The target is dephospho-CoA kinase from Desulfotruncus arcticus.

Target sequence: MRSGKDTVAQYLADIHNFQSFAFADGIRKVCALAFPGMLTQGRKPRKLYQGLGQDLRKYDPEVWIKYTFNEIEAARNKSVIITDMRQPNEYRALRNKGFSIVRVNASHATRLERMRAVGDEFEPADLDHETERHINTFVTDFELWNEGSVEELEIQAEQMLEFLQRRGTPWVA

Starting minibinder sequence: MKEILKYFEALGKELEKLKKKKGKKEDYKKFAKRFLKARRLLRKYAKKNKDSEDFKKLQKYFKKFVKFIARNKELLKILKKL

This is the structural model for those sequences.
Amino acid sequence: MRSGKDTVAQYLADIHNFQSFAFADGIRKVCALAFPGMLTQGRKPRKLYQGLGQDLRKYDPEVWIKYTFNEIEAARNKSVIITDMRQPNEYRALRNKGFSIVRVNASHATRLERMRAVGDEFEPADLDHETERHINTFVTDFELWNEGSVEELEIQAEQMLEFLQRRGTPWVA
Amino acid sequence: MKEILKYFEALGKELEKLKKKKGKKEDYKKFAKRFLKARRLLRKYAKKNKDSEDFKKLQKYFKKFVKFIARNKELLKILKKL
Repeated sequence: MRSGKDTVAQYLADIHNFQSFAFADGIRKVCALAFPGMLTQGRKPRKLYQGLGQDLRKYDPEVWIKYTFNEIEAARNKSVIITDMRQPNEYRALRNKGFSIVRVNASHATRLERMRAVGDEFEPADLDHETERHINTFVTDFELWNEGSVEELEIQAEQMLEFLQRRGTPWVA
Repeated sequence: MKEILKYFEALGKELEKLKKKKGKKEDYKKFAKRFLKARRLLRKYAKKNKDSEDFKKLQKYFKKFVKFIARNKELLKILKKL
């Protein structure tokens, strides 16, 4: 599902040399190792990702968080963005590491319009997924409003960086 | 590529003029439209030549354009309408 977070992440990568990470990166890597044929058809095996992700959390609820933080440390890049924070333990872990928490807001109508422009197929109920409800309760340091053009969102990303630099925080989620 | 760099250099000179002296609304409108073209050119070139020295020069100019726009309320209003 395409979002304004992807737009912001791509902008920061292209213009400010940010390195993008996702908590799902570890899930994808394990799936690619264990089920290499399932990733070559150009479609995301959503049920496999969800199932494997949940199953391994039974052994360590923070397994994907720990994996991702290890990858960030190994990269040695000071400019890092994590694009898929959704769960309360991810929020707490990012806060504990000193990340700035940022929300990209969009209306249902705006989100549906952008998904149609990209050619994604979905139902309106997908926008009310329980994970999105958790995201709305998190306290943020900065909010972006994805209700106009991509260029307007990118300008807000620059305003975000200027604001966060004054606070001395090097990380963005 | 040399045409793209010349375009960015010209827009950079226009930016410096607007920083030194408050322009007319038409001057800001012109800058905003040229910025949108510069953005399209930068993203197109990035797909082919991200690591080149010329791309790094384009990134430098582009950062200046965006910072100027982000601090200028007239340009922000104009971009919302474009």

All structures and binding outcomes described here come from computation, and none has been measured.

The first candidate, R71Q, is predicted to impair binding relative to the starting design. The mutation replaces a positively charged side chain on the binder's third helix with a neutral amide. Neither design settles into a reliable position on the target, so the decline cannot be traced to a contact. The starting design remains the incumbent.

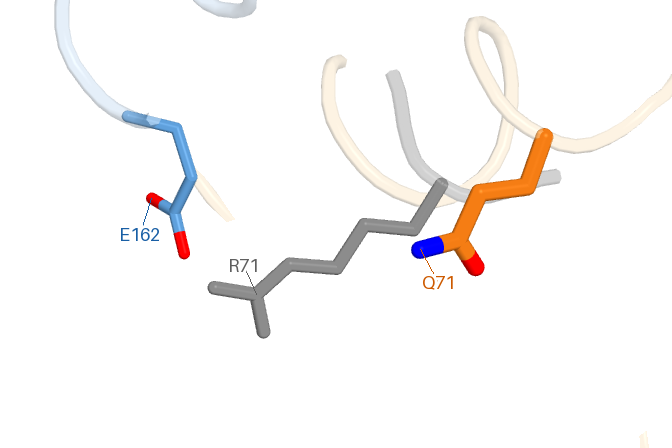
The R71Q site near target E162, with the old side chain in gray, the new one in orange and the target's residues in blue. In every panel, a dashed line is a polar contact in that particular model; the description keeps to bonds found in a majority of the models.

With K63Y, predicted binding is reduced. An aromatic ring takes the place of a flexible, charged side chain on the third helix, but the binder's placement stays uncertain and offers no explanation. K63 is retained.

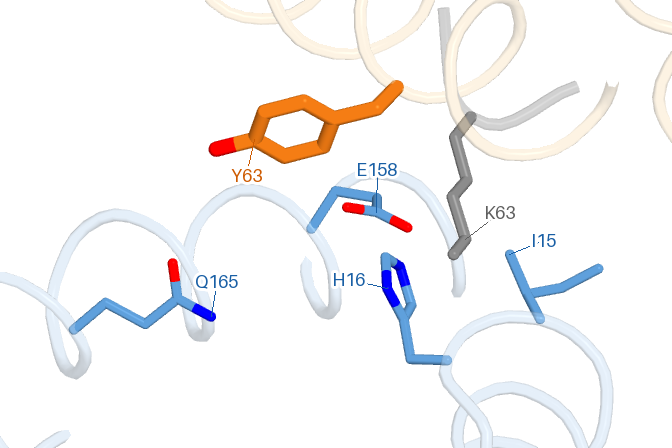
K63Y shown with target residues I15, H16, E158 and Q165.

L76D, on the fourth helix, is expected to hurt. Aspartate is less favorable in a helix than leucine and cannot supply the same hydrophobic packing. Either property could matter, although there is no dependable model of the complex in which to check. The mutation is discarded.

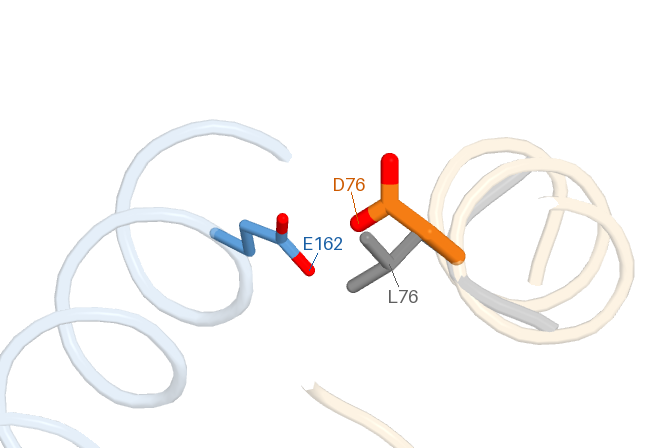
L76D near target E162, with the old binder superimposed on the new pose.

Under K80S, the modelled interface deteriorates. Serine removes both the reach and the charge of the lysine near the end of the fourth helix. The binding geometry is unresolved before and after, and the incumbent keeps K80.

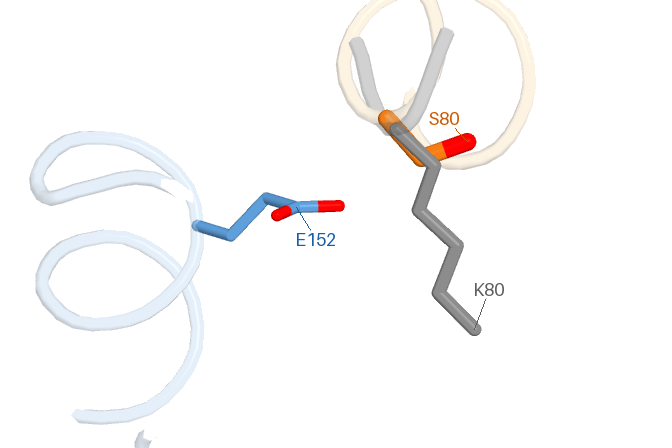
K80S beside target E152.

R39L leaves predicted binding essentially unchanged. It exchanges a charged residue on the second helix for a hydrophobic one, and the binder still has no well-defined position. A tie between two such uncertain models says little about what this site needs, and the arginine stays.

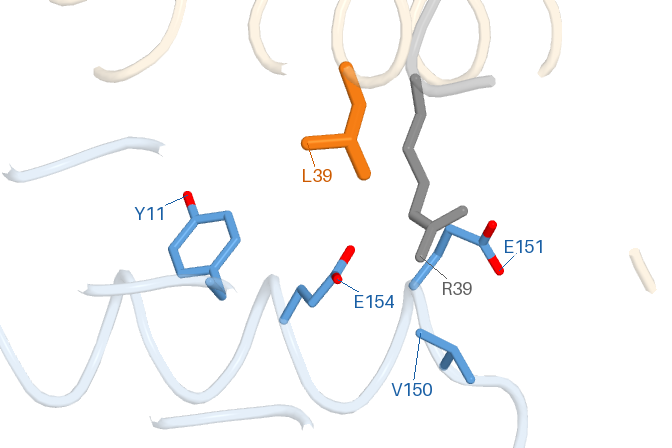
R39L with target residues Y11, V150, E151 and E154.

V66K is predicted to impair binding. It puts a long, charged side chain in place of a compact, branched one on the third helix. Once again, no contacts are reliable enough to interpret, and the starting design is kept.

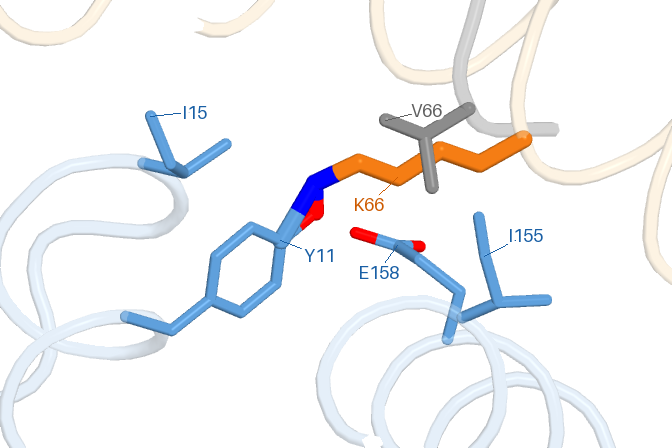
V66K among target residues Y11, I15, I155 and E158.

With A70V, the modelled interface improves. The binder now takes up a credible position, in which V70 on its third helix rests against target Q159. The two additional methyl groups of valine plausibly provide enough packing surface to favor one arrangement over the alternatives. This candidate becomes the incumbent.

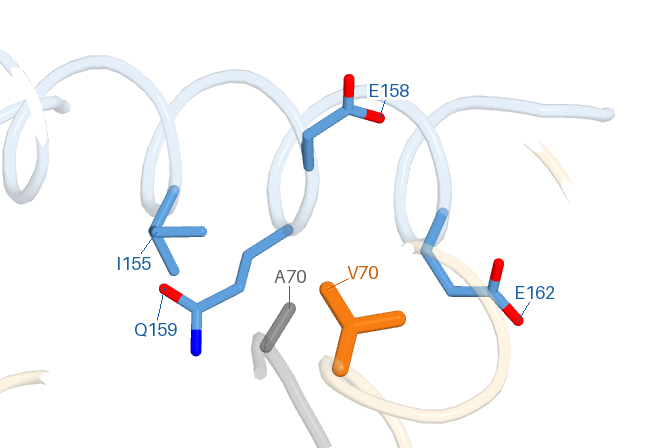
A70V facing target residues I155, E158, Q159 and E162.

K80H, made on this new background, is expected to hurt. In the incumbent, binder K80 lies against target E152, whereas with histidine the complex as a whole becomes uncertain again. The long, positive lysine may suit this acidic neighbor better than a shorter, mostly neutral ring does, at least in this arrangement. K80 is kept.

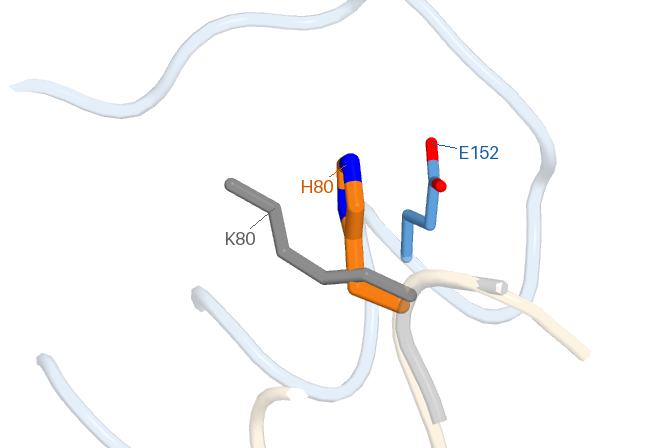
K80H next to target E152.

Predicted binding is improved by V66A. Alanine stays in contact with target E158, as valine was, and the differences appear elsewhere. Binder R39 gives up its salt bridge to target E151 for a hydrogen bond to that residue's backbone and now lies against target Y11, while binder V70 gains contact with target E162. A smaller residue at 66, and one well suited to a helix, may let the binder seat itself more comfortably. The incumbent now carries V66A + A70V.

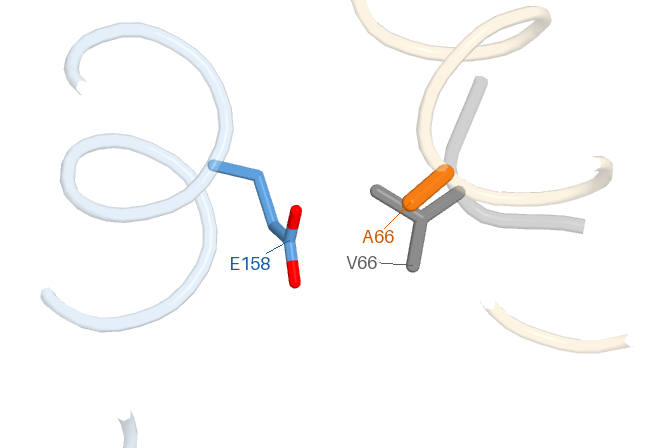
V66A opposite target E158.

F35Y makes no appreciable difference to predicted binding. On the binder's second helix, F35 packs against the hydrophobic target residue I155, while the tyrosine only grazes target Y11 and E158. The added hydroxyl finds no steady partner, yet giving up the I155 contact carries no evident cost. The mutation is not adopted.

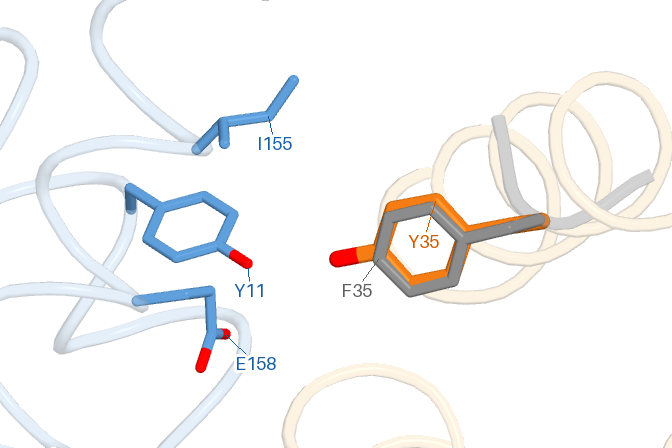
F35Y with target residues Y11, I155 and E158.

The combination F35Y + K80H also leaves predicted binding about where it was. Y35 again lies at the margin of target Y11 and E158 instead of packing against I155. Binder K80 has no persistent partner in the current incumbent, and H80 forms a hydrogen bond to target E152, with no net benefit. That histidine is tolerated here, having been unfavorable earlier, suggests that its effect depends on the rest of the binder. Neither mutation is carried forward.

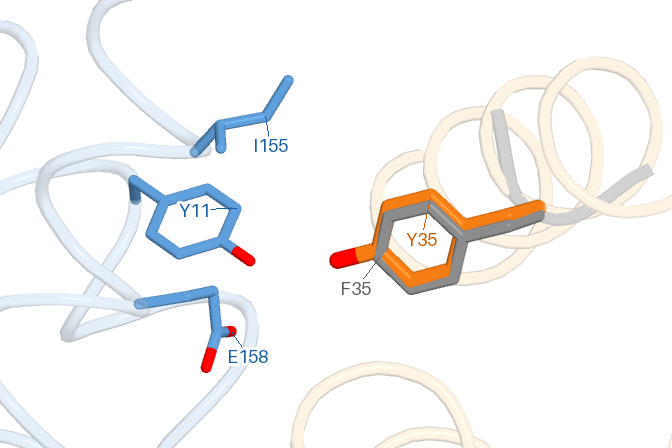
The F35Y mutation of this pair, drawn with target Y11, I155 and E158.

With A66K, the modelled interface deteriorates sharply. The lysine preserves the packing against target E158 and adds salt bridges to target E158 and E162, so the contacts alone do not account for the result. One reading is that the site has too little room, and that burying a long, charged side chain costs more than the ion pairs return. This would fit both the earlier decline with V66K and the gain with V66A. Alanine stays.

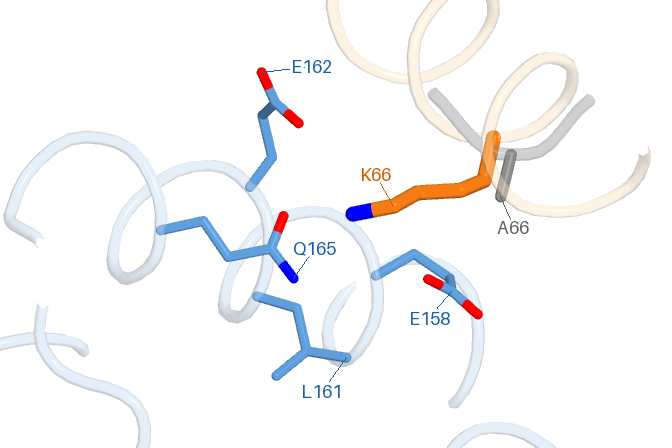
A66K surrounded by target residues E158, L161, E162 and Q165.

F35Y + V70A is predicted to improve binding. Binder V70 had packed against target E158, Q159 and E162, whereas the restored alanine makes a hydrogen bond to Q159 through its backbone. Y35 keeps only a glancing contact with target I155. Along the second helix, binder L36 now packs against target E151, and R39 recovers its salt bridge to the same glutamate. Binder K50, in the following loop, pairs with target D14. In exchange, binder R39 and R43 leave target Y11, and R39 loses its hydrogen bond to the E151 backbone.

These changes suggest that the binder has shifted toward better charge pairing. F35Y alone was neutral, but V70A is not tested alone on this background, so the gain belongs to the pair. The incumbent becomes the starting sequence with F35Y + V66A.

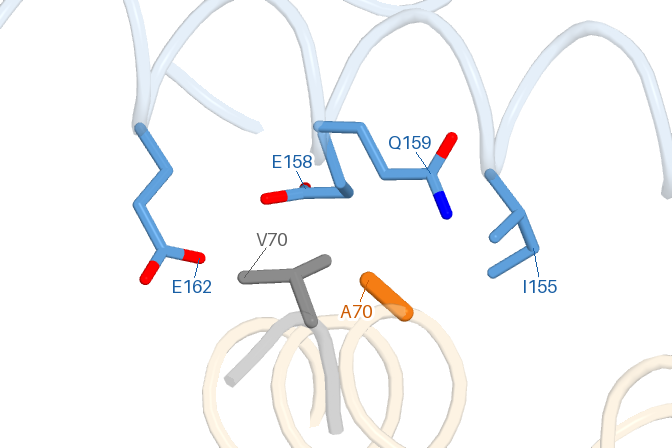
The V70A mutation of this pair, drawn with target I155, E158, Q159 and E162.

Predicted binding is roughly unchanged by R43I. Binder R43, on the second helix, forms salt bridges to target D14 and E154, and isoleucine makes no lasting contact in its place. These ion pairs therefore seem dispensable, perhaps because binder K50 and R39 can serve the same acidic residues. With nothing gained, R43 is retained.

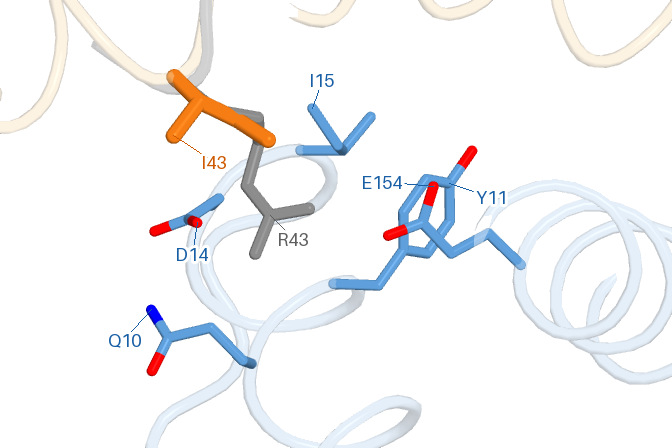
R43I with target residues Q10, Y11, D14, I15 and E154.

A46H is expected neither to help nor to hurt. Binder A46, on the second helix, has no consistent contact with the target, while histidine reaches target D14, packing against it and forming a hydrogen bond. The surrounding pairs rearrange: binder K50 loses D14, R39 leaves target E151 and pairs with D14, and R43 takes up E151. Binder A70 also comes against target E158. The gains and losses appear to cancel, and the incumbent stands.

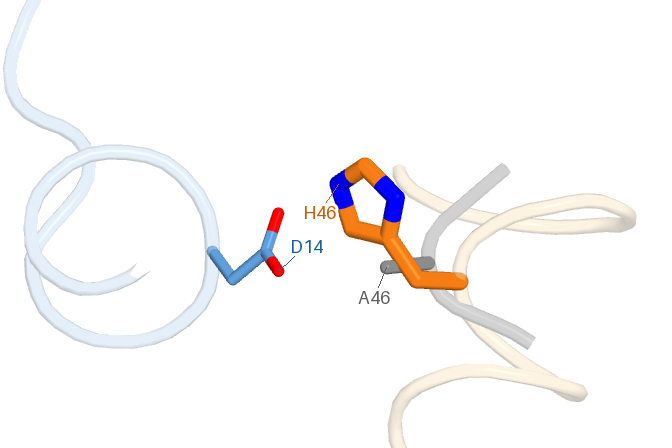
A46H beside target D14.

R39W is predicted to impair binding. Binder R39 packs against target E151 and forms salt bridges with E151 and E154. Tryptophan instead lies against target Y11, I15 and E154 and donates a hydrogen bond to E154. The new packing apparently fails to compensate for the lost charge pairing, or the bulky ring fits poorly. R39L was neutral, but it was tried before the binder had a defined position and cannot separate these explanations. The arginine is kept.

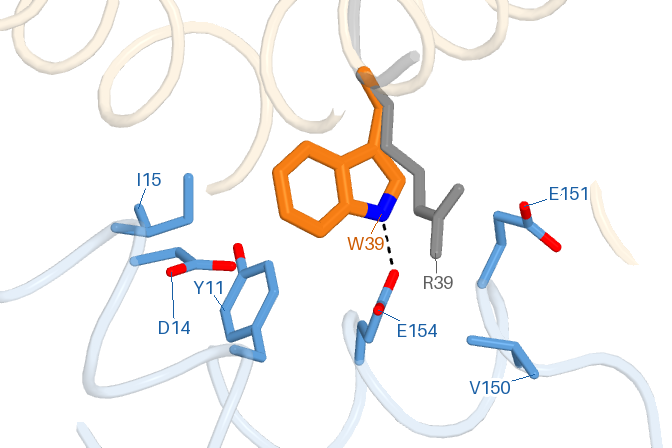
R39W among target residues Y11, D14, I15, V150, E151 and E154.

The best design overall carries F35Y + V66A. Its predicted binding is far better than that of the starting design, and its interface is modelled with confidence.

Final sequence: MKEILKYFEALGKELEKLKKKKGKKEDYKKFAKRYLKARRLLRKYAKKNKDSEDFKKLQKYFKKFAKFIARNKELLKILKKL

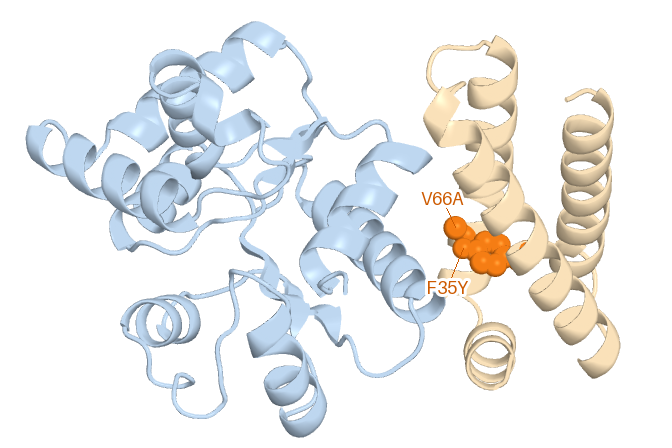
The whole final complex, with the target in pale blue, the binder in pale orange and the side chains that differ from the start as orange spheres.

On this largely helical, acidic face of the target, the predictions favor a binder that combines a modest hydrophobic patch with positive charges around it. The patch consists of binder L42, F62 and K63 against target I15, and binder I69 against target I155. K63 also contacts target H16, and binder L36 lies against target E151. Among the charges, binder R39 pairs with target E151 and E154, R43 with D14 and E154, K50 with D14, and R71 with E162. Binder K80 rests against target E152, and binder Q59 forms hydrogen bonds to target N17 and the D14 backbone. Several of these positions were never varied, so their roles rest on the model alone.

The clearest preference is for a small side chain at binder position 66, opposite target E158. Alanine is also favored at 70 when accompanied by A66 and Y35, although valine helped in the starting background. Arginine is the best-supported choice at 39, while 43 and 46 tolerate the substitutions tried. The predictions argue against lysine at 66 and tryptophan at 39 and, on weaker evidence from uncertain complexes, against R71Q, K63Y, L76D and K80S. An added salt bridge or hydrogen bond does not by itself improve predicted binding here, and the favored mutations seem to act mainly through how the binder's helices sit against the target.